Side-chain changes in a nanobody designed against a gammaproteobacterial immunity protein

The target was an immunity protein from Gammaproteobacteria, possibly a single domain of the full protein. The binding site was formed mainly by helices, with adjoining loops and a strand. All structures and outcomes described here were predicted computationally, and none was tested at the bench.

Target sequence: MIDFQTMFEKESVSDIVSFFAGSAKGIGYPQLDNFFVRYRFDVIGDGELLEVFDDLLKSGVVEWGEKMLVKKGPNWKEPQFVIEKKYGS

Starting nanobody (VHH) sequence: QVQLQESGGGLVQPGGSLRLSCAASGSIDDLSSTGWYRQAPGKQREPVAISTSGGSPEYAEPVKGRFTISRDNAQNKVYLQMNSLKPEDTAVYYCWLKDLGRLTQSWGQGTQVTVSS

Modelled complex:
Amino acid sequence: MIDFQTMFEKESVSDIVSFFAGSAKGIGYPQLDNFFVRYRFDVIGDGELLEVFDDLLKSGVVEWGEKMLVKKGPNWKEPQFVIEKKYGS
Amino acid sequence: QVQLQESGGGLVQPGGSLRLSCAASGSIDDLSSTGWYRQAPGKQREPVAISTSGGSPEYAEPVKGRFTISRDNAQNKVYLQMNSLKPEDTAVYYCWLKDLGRLTQSWGQGTQVTVSS
């Protein structure tokens, strides 16, 4: 349904992480890592996901749930590309 | 701090095979993402093969069908089987491990692979 290939190509790591954290249950960090390996293989390998995720935790945009679940934090806001419905709904 | 040590690099003719090994000083488990990167002269380091938790391994397009990543968690080892080697595969190959539980990553020192007549 969602065009992940284009989304991962065009959007920032920060916005993509925020998108998955905003899903109904959030996302497990291992599954999040798998998405980046699959769809952003060529550019994500130098620790960018780790650094961006740490920043999102510290700023309260995301927070940990149980069993490494990544979910909305108190400062979470919907990514602009979702508001604009760029890749479907 | 997990330390990684590669071995198995060397000089090989086109069409040949090599098997790279990576020994980790700490445990590799199901919550580890591990892989191999390479850097050719004058180029940026690029991912070659990544084995993630729970997913199928992913490979760079130029090596699909020729390279296979595997790991042996009991021995804390990661391997890269490299078949049908081409001169374009010449690079320093780095072992890489991401510990998903600690959100840390480690790099090996690198091993040279040279494919030449």
């Amino acid at each position: 349904m969602i065009d992940f290939q284009t989304m991962f190509e065009k959007e920032s790591v920060s916005d993509i992480v925020s998108f998955f954290a905003g899903s109904a249950k959030g996302i497990g960090y291992p599954q999040l890592d798998n998405f980046f390996v699959r769809y952003r293989f060529d550019v994500i390998g130098d620790g960018e996901l780790l650094e961006v995720f740490d920043d999102l935790l510290k700023s309260g945009v995301v927070e940990w749930g149980e069993k490494m679940l990544v979910k909305k934090g108190p400062n979470w806001k919907e990514p602009q590309f979702v508001i604009e419905k760029k890749y479907g709904s | 701090q997990v330390q990684l040590q590669e071995s198995g690099g060397g000089l090989v003719q086109p069409g040949g095979s090599l098997r790279l090994s990576c020994a980790a000083s700490g445990s590799i488990d199901d919550l580890s993402s591990t892989g191999w990167y390479r850097q050719a002269p004058g180029k940026q380091r690029e991912p070659v093969a990544i084995s993630t938790s729970g997913g199928s391994p992913e490979y760079a397009e130029p090596v699909k069908g020729r390279f296979t990543i595997s790991r042996d968690n009991a021995q804390n080892k990661v391997y890269l089987q490299m078949n049908s080697l081409k001169p374009e595969d010449t690079a320093v190959y780095y072992c890489w491990l991401k510990d998903l539980g600690r959100l840390t990553q480690s790099w090996g020192q690198g091993t040279q692979v040279t494919v030449s007549s």

Residues were numbered sequentially along each chain, not by an antibody scheme. Initially, the binder's CDR1 met target D33 and M68, its CDR2 met target N34, V37, R38 and F41, and its CDR3 lay against target Y29, P30, D33, L50, F53 and W64. Framework residues reached target F41 and G45. Each mutant was made from the reference, the best design up to that point, and compared with it.

1. S53T/L103W/T104V altered CDR2 and CDR3. Binder L103 had nestled among target Y29, L50, F53 and W64, while S53 had grazed target P30 and N34, and T104 target L50. The combination was expected to lower affinity sharply, and the starting design remained the reference. No reliable pose emerged. Tryptophan may have overfilled the leucine's niche, but no single change could be blamed.

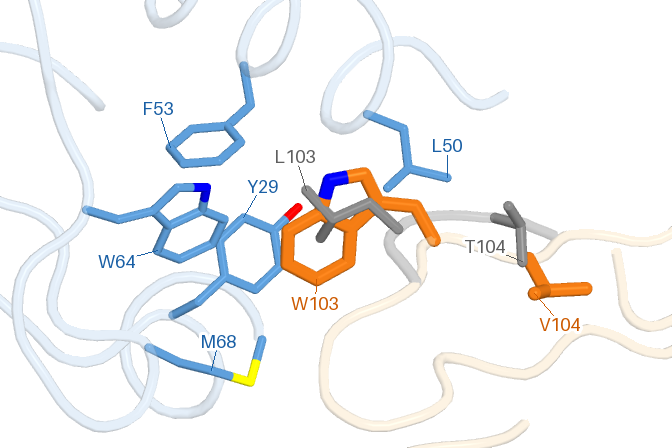
L103W and T104V near target Y29, L50, F53, W64 and M68, with old side chains gray, new ones orange and target residues blue. The close-ups each come from a single predicted structure, whose polar contacts are dashed; some don't hold up in repeat predictions, and the text doesn't count them.

2. L31Q/Y59R/G101S changed a residue in each CDR. Binder L31 had rested on target M68, G101 had brushed it, and Y59 had brushed target F41. Checked in silico, the mutant looked like a wash and was not kept. The new residues made the same contacts, suggesting that these positions could accommodate polar side chains.

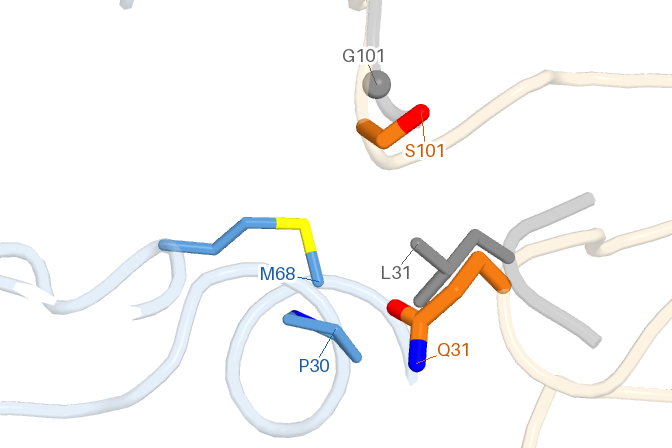
L31Q and G101S with target P30 and M68.

3. Y59H/G101V/L103I revisited the binder's light contacts with target F41 and M68, along with the leucine lying against target Y29, L50, F53 and W64. The changes probably left the binder holding less tightly and were dropped. The complex could not be modelled with confidence. Branching near the backbone at 101 or 103 may have strained CDR3, although neither change was isolated.

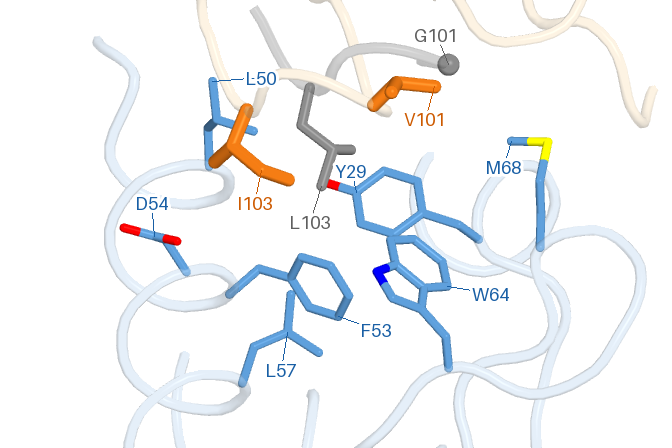
L103I and G101V with target Y29, L50, F53, D54, L57, W64 and M68.

4. T104F replaced a CDR3 threonine that had only skimmed target L50. In the prediction, the mutant behaved as a compromised binder and was set aside. Its pose was uncertain, so contacts offered no explanation; a nearby target leucine was evidently not enough to make an aromatic ring useful.

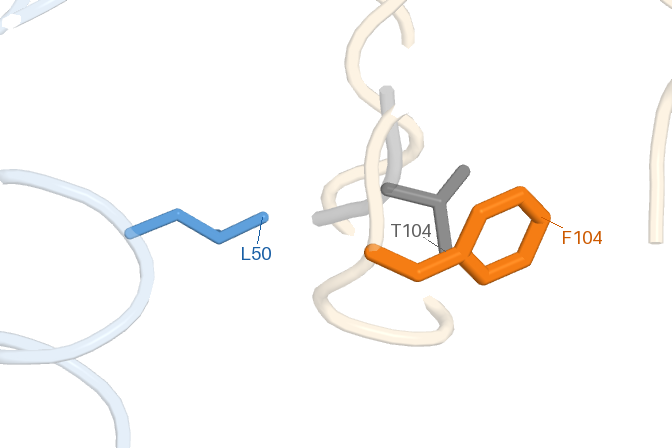
T104F beside target L50.

5. L100W enlarged the CDR3 leucine that had lain against target Y29, P30 and D33. Once it was made, the predicted interaction was undermined, and the reference stood. No dependable pose was found, perhaps because the rigid indole could not follow the surface that leucine had fitted.

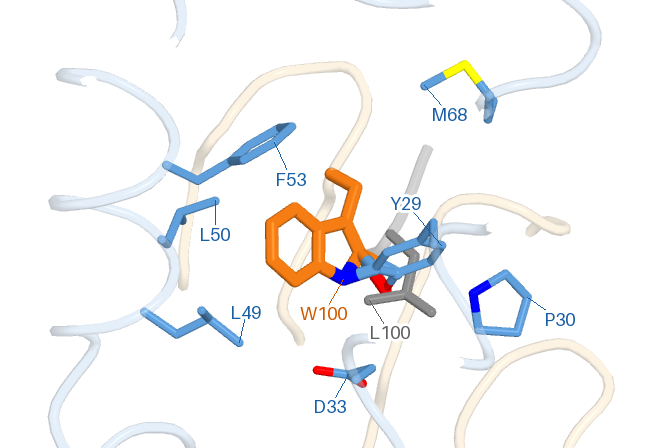
L100W with target Y29, P30, D33, L49, L50, F53 and M68.

6. G54D added a carboxylate in CDR2, where glycine had scarcely reached target N34. It was expected to raise affinity greatly, and this mutant became the reference. The aspartate still made only glancing contact, but binder T52 now leaned on target N34 and binder Q105 hydrogen-bonded to the backbone of target G45. Replacing a flexible glycine may have steadied the loop, and the charge may have suited target R38, though no salt bridge was seen.

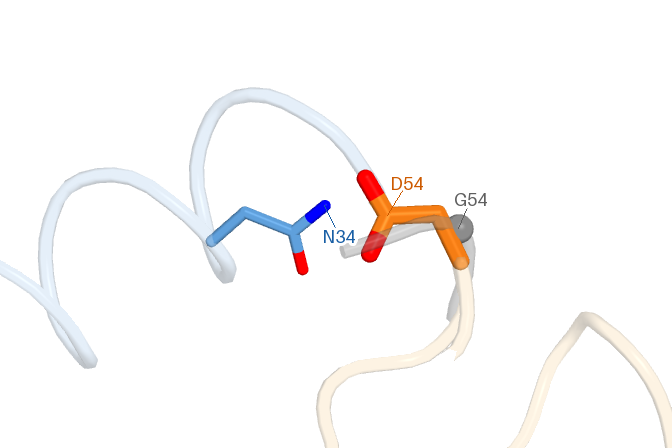
G54D beside target N34.

7. T52R lengthened a CDR2 residue that had sat against target N34 and V37. In silico it looked like an even trade and was not retained. Arginine kept both contacts and hydrogen-bonded to the backbone of target N34. The cost of ordering a long, charged side chain may have offset that bond.

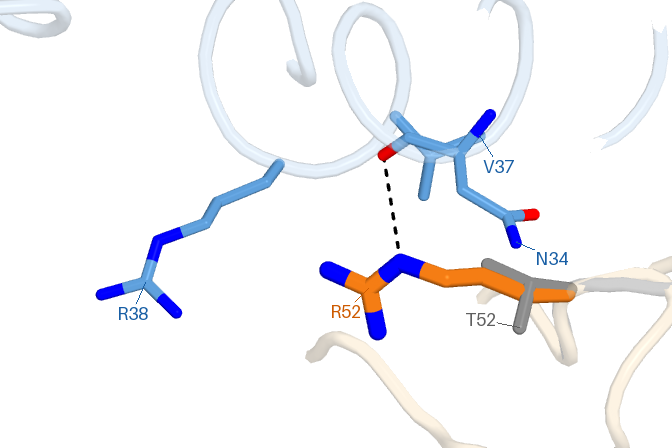
T52R with target N34, V37 and R38.

8. S33T added a methyl group to a CDR1 serine that, in the reference, only brushed target D33 and V37. It probably left the binder gripping more tightly and was carried forward alongside G54D. Threonine hydrogen-bonded to target D33, as serine had in the starting design, and binder W96 gained contact with target I44. The branched side chain likely held its hydroxyl more steadily toward the carboxylate.

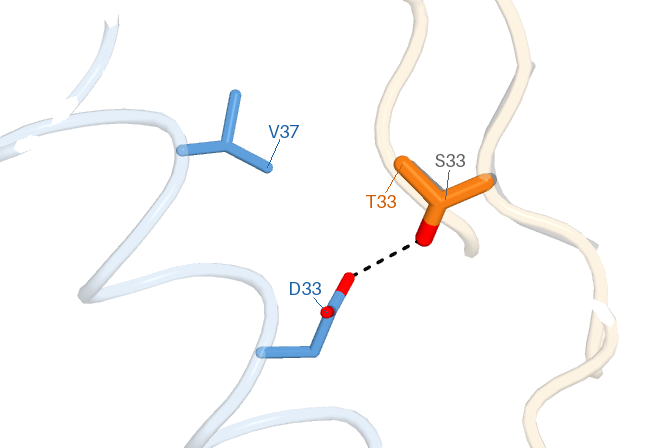
S33T with target D33 and V37.

9. T52L removed the hydroxyl from the CDR2 position resting on target N34 and V37. The mutant behaved computationally as an equal of the reference and was not adopted. Leucine kept those contacts and extended to target R38. Since arginine had also been tolerated, the position seemed to need nonpolar contact more than a particular functional group.

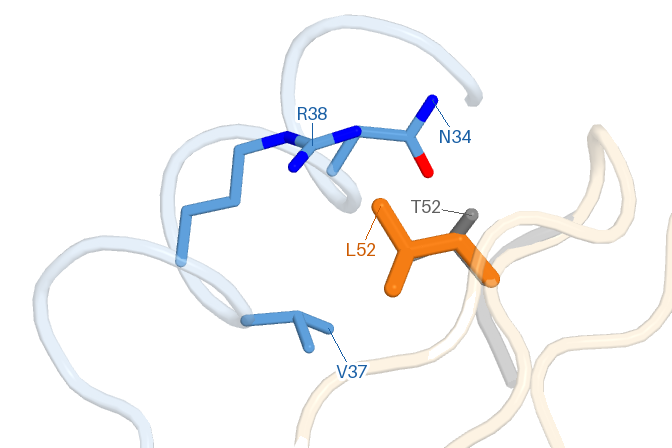
T52L with target N34, V37 and R38.

10. S53K replaced a CDR2 serine that by then hydrogen-bonded to target N34. Once it was made, the modelled interaction was severely undermined, and the change was discarded. Lysine found no lasting contact with the target, suggesting that a long side chain could not substitute for the short, well-placed hydroxyl.

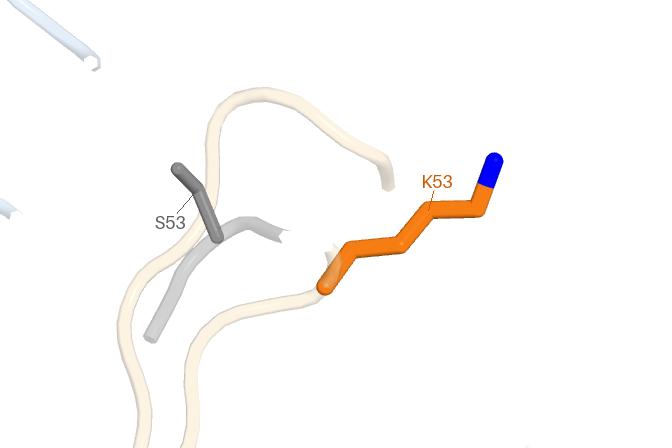
S53K, with the old binder laid onto the new pose and no target residue close enough to be drawn.

11. S53L put a hydrophobic residue in place of the same hydrogen-bonding partner of target N34. It was expected to lower affinity steeply and was not kept. No credible pose was obtained. Like lysine, leucine was larger than serine and lacked its hydroxyl, so crowding, the lost bond or both could have been responsible.

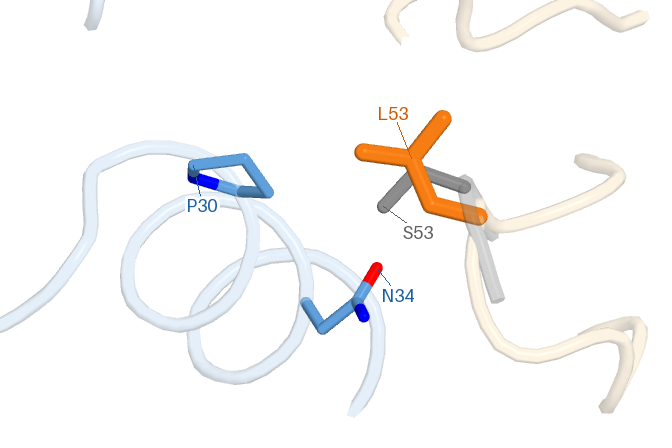
S53L with target P30 and N34.

12. T33Y/E58V/Q105E spanned all three CDRs. Binder T33 had hydrogen-bonded to target D33, E58 had lain along target V37, R38 and F41, and Q105 had touched target L50 while bonding to the G45 backbone. Checked in silico, the mutant looked like a major downgrade and was abandoned. It had no trustworthy pose. Tyrosine's bulk, valine's shorter reach or glutamate's inability to donate a hydrogen bond could each have contributed.

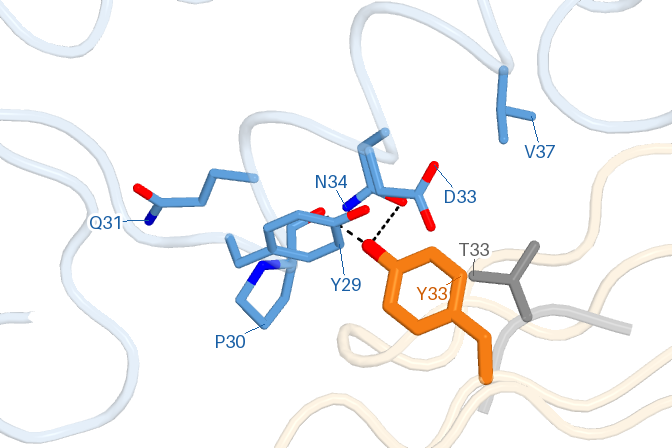
T33Y with target Y29, P30, Q31, D33, N34 and V37.

13. L100I swapped the CDR3 leucine touching target Y29, P30 and D33 for its isomer. It probably left the binder holding far less tightly, and leucine stayed. Isoleucine touched the same residues, so the contacts did not explain the loss. Moving the branch toward the backbone may have disturbed the fit or the loop's conformation.

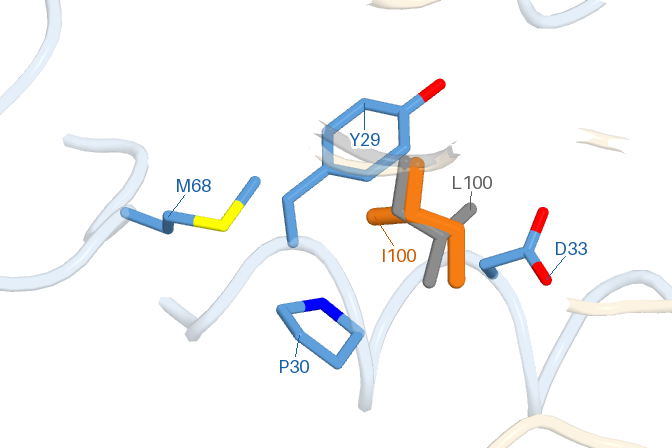
L100I with target Y29, P30, D33 and M68.

14. L31V shortened the CDR1 residue leaning on target M68. The mutant behaved in the model as a match for the reference, which was retained. Valine still reached the methionine, as glutamine had in mutant 2, suggesting an undemanding contact.

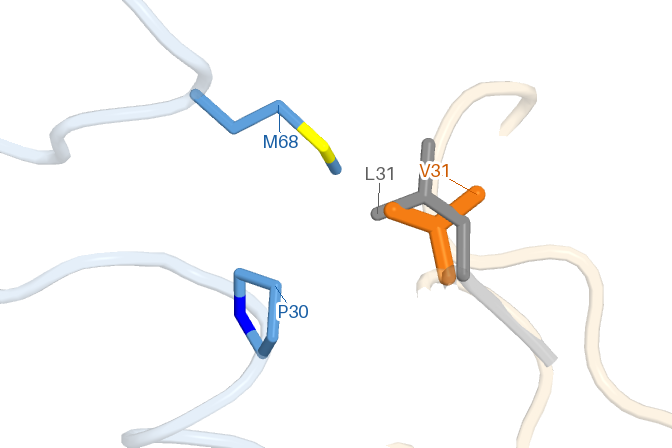
L31V with target P30 and M68.

15. S53D/L103I/T104W altered the serine bonded to target N34, the leucine then lying against target Y29, L50 and F53, and the threonine grazing target L50. Once these changes were made, the predicted interaction was greatly weakened, and none was kept. The pose was unresolved. Single changes at binder positions 53 and 104 had already fared poorly, so the loss could not be assigned to L103I.

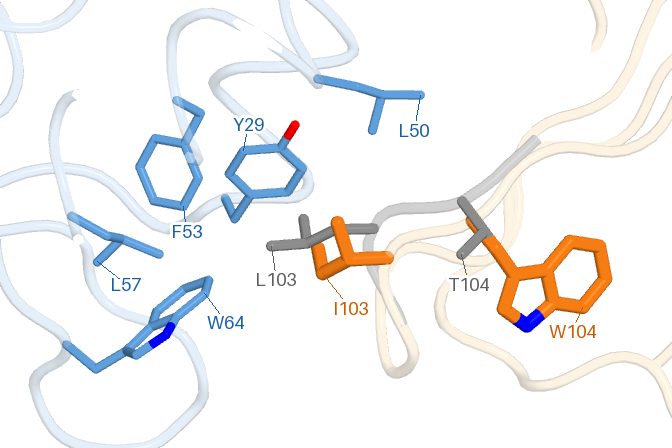
L103I and T104W with target Y29, L50, F53, L57 and W64, the mutant laid onto the earlier design's pose.

16. L100T placed a smaller, polar residue where CDR3 had met target Y29, P30 and D33. It was expected to lower affinity markedly and was dropped. Threonine touched target Y29 and M68 but gave up P30 and D33. Binder I50 and K98 gained packing with target I44 and D33, respectively, while binder W107 left target G45. With larger, isomeric and smaller replacements all disfavored, leucine's particular shape appeared to matter.

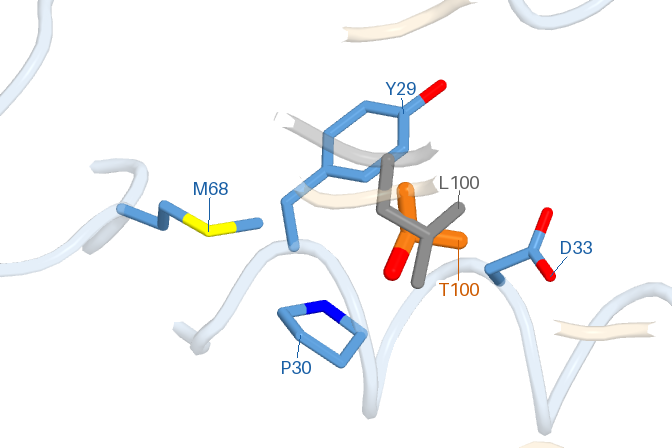
L100T with target Y29, P30, D33 and M68.

17. I50W enlarged a CDR2 residue that had rested on target V37 and F41. In silico it looked like a downgrade, and isoleucine was retained. The pose shifted, with tryptophan bonding to target N34 and touching V37 and R38. Binder Y37 and R45 picked up target F41, and R45 took over Y37's bond to the target G45 backbone. Binder L31 lost target M68, and binder T33 lost its bond to target D33. The bulky ring seemed to have displaced CDR1.

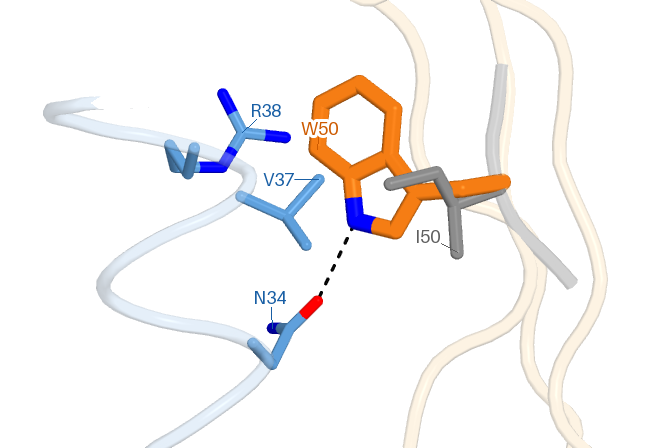
I50W with target N34, V37 and R38, the old binder laid onto the new pose.

18. S32T/T52L/P57T changed the binder threonine lying against target N34 and V37, plus a CDR1 serine and a CDR2 proline that had no stable target contact. The combination probably left the binder holding more tightly, and it became the reference. Binder L52 again reached target R38 as well, while T32 and T57 stayed out of contact. Binder D54 gained a hydrogen bond to target N34 and a salt bridge to R38, and binder S56 also bonded to that arginine. Because T52L alone had been neutral, the gain presumably required at least one of the other changes; removing the proline may have let CDR2 settle.

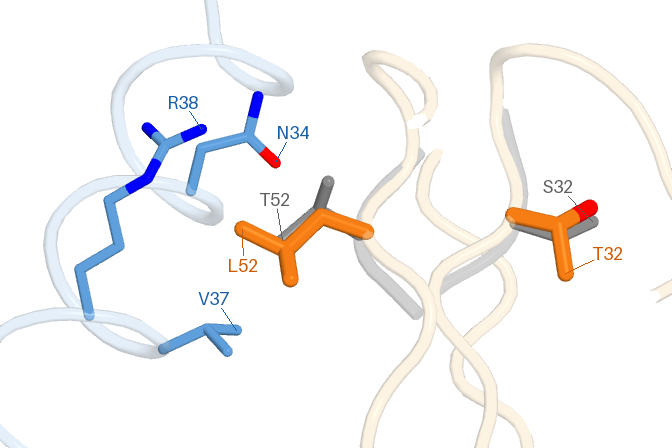
T52L and S32T with target N34, V37 and R38.

19. Q105V replaced the CDR3 glutamine that had bonded to the backbone of target G45 and touched L50. In the prediction, the mutant behaved as a badly compromised binder, and the reference was kept. Valine still touched target L50 but could not form the hydrogen bond. Binder P47, L52 and S53 also lost their contacts with target D42, R38 and N34, respectively, suggesting that the amide had helped seat the whole nanobody.

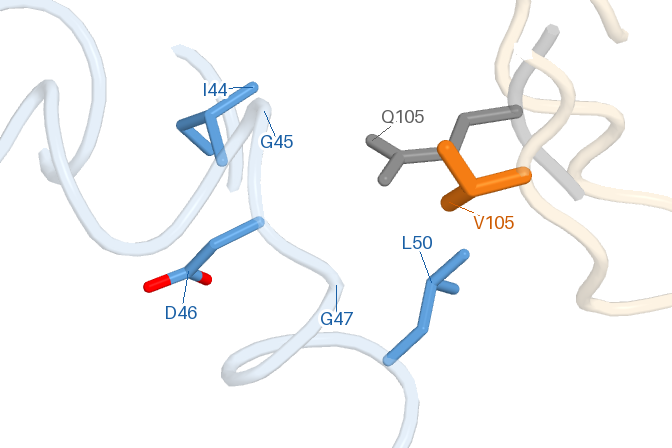
Q105V with target I44, G45, D46, G47 and L50.

The best design overall was mutant 18, carrying S32T/S33T/T52L/G54D/P57T. It had a confidently modelled interface and was predicted to bind far better than the starting nanobody.

Final sequence: QVQLQESGGGLVQPGGSLRLSCAASGSIDDLTTTGWYRQAPGKQREPVAISLSDGSTEYAEPVKGRFTISRDNAQNKVYLQMNSLKPEDTAVYYCWLKDLGRLTQSWGQGTQVTVSS

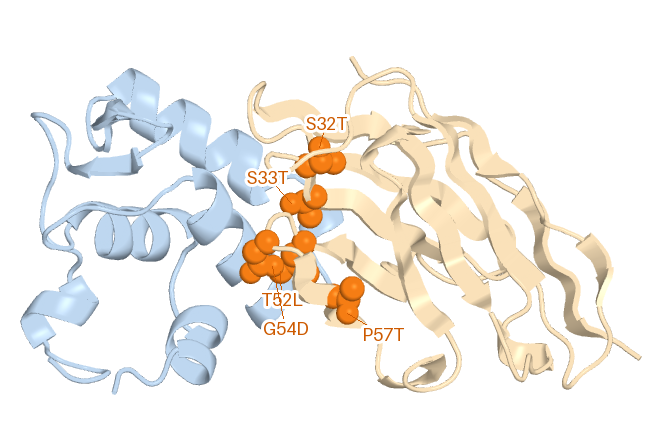
The whole final complex, with the target pale blue, the binder pale orange and side chains that differ from the start as orange spheres.

For this target, the predictions favored a closely fitted hydrophobic CDR3, with leucine at binder position 100 against target Y29 and P30. Leucine at 103, among target Y29, L50, F53 and W64, also seemed worth keeping, though it was never changed alone. Binder I50 suited target V37 and F41. The favored polar partners were binder T33 for target D33, S53 for target N34, D54 for target N34 and R38, and Q105 for the target G45 backbone. Binder K98 paired with target D33 and binder Y37 with the target G45 backbone, but neither was varied. Binder positions 31 and 52 accepted varied side chains, as did 59 and 101 in one combination. The predictions argued against bulky aromatics at binder positions 50, 100 and 104, isoleucine or threonine at 100, larger residues at 53, and loss of the amide at 105.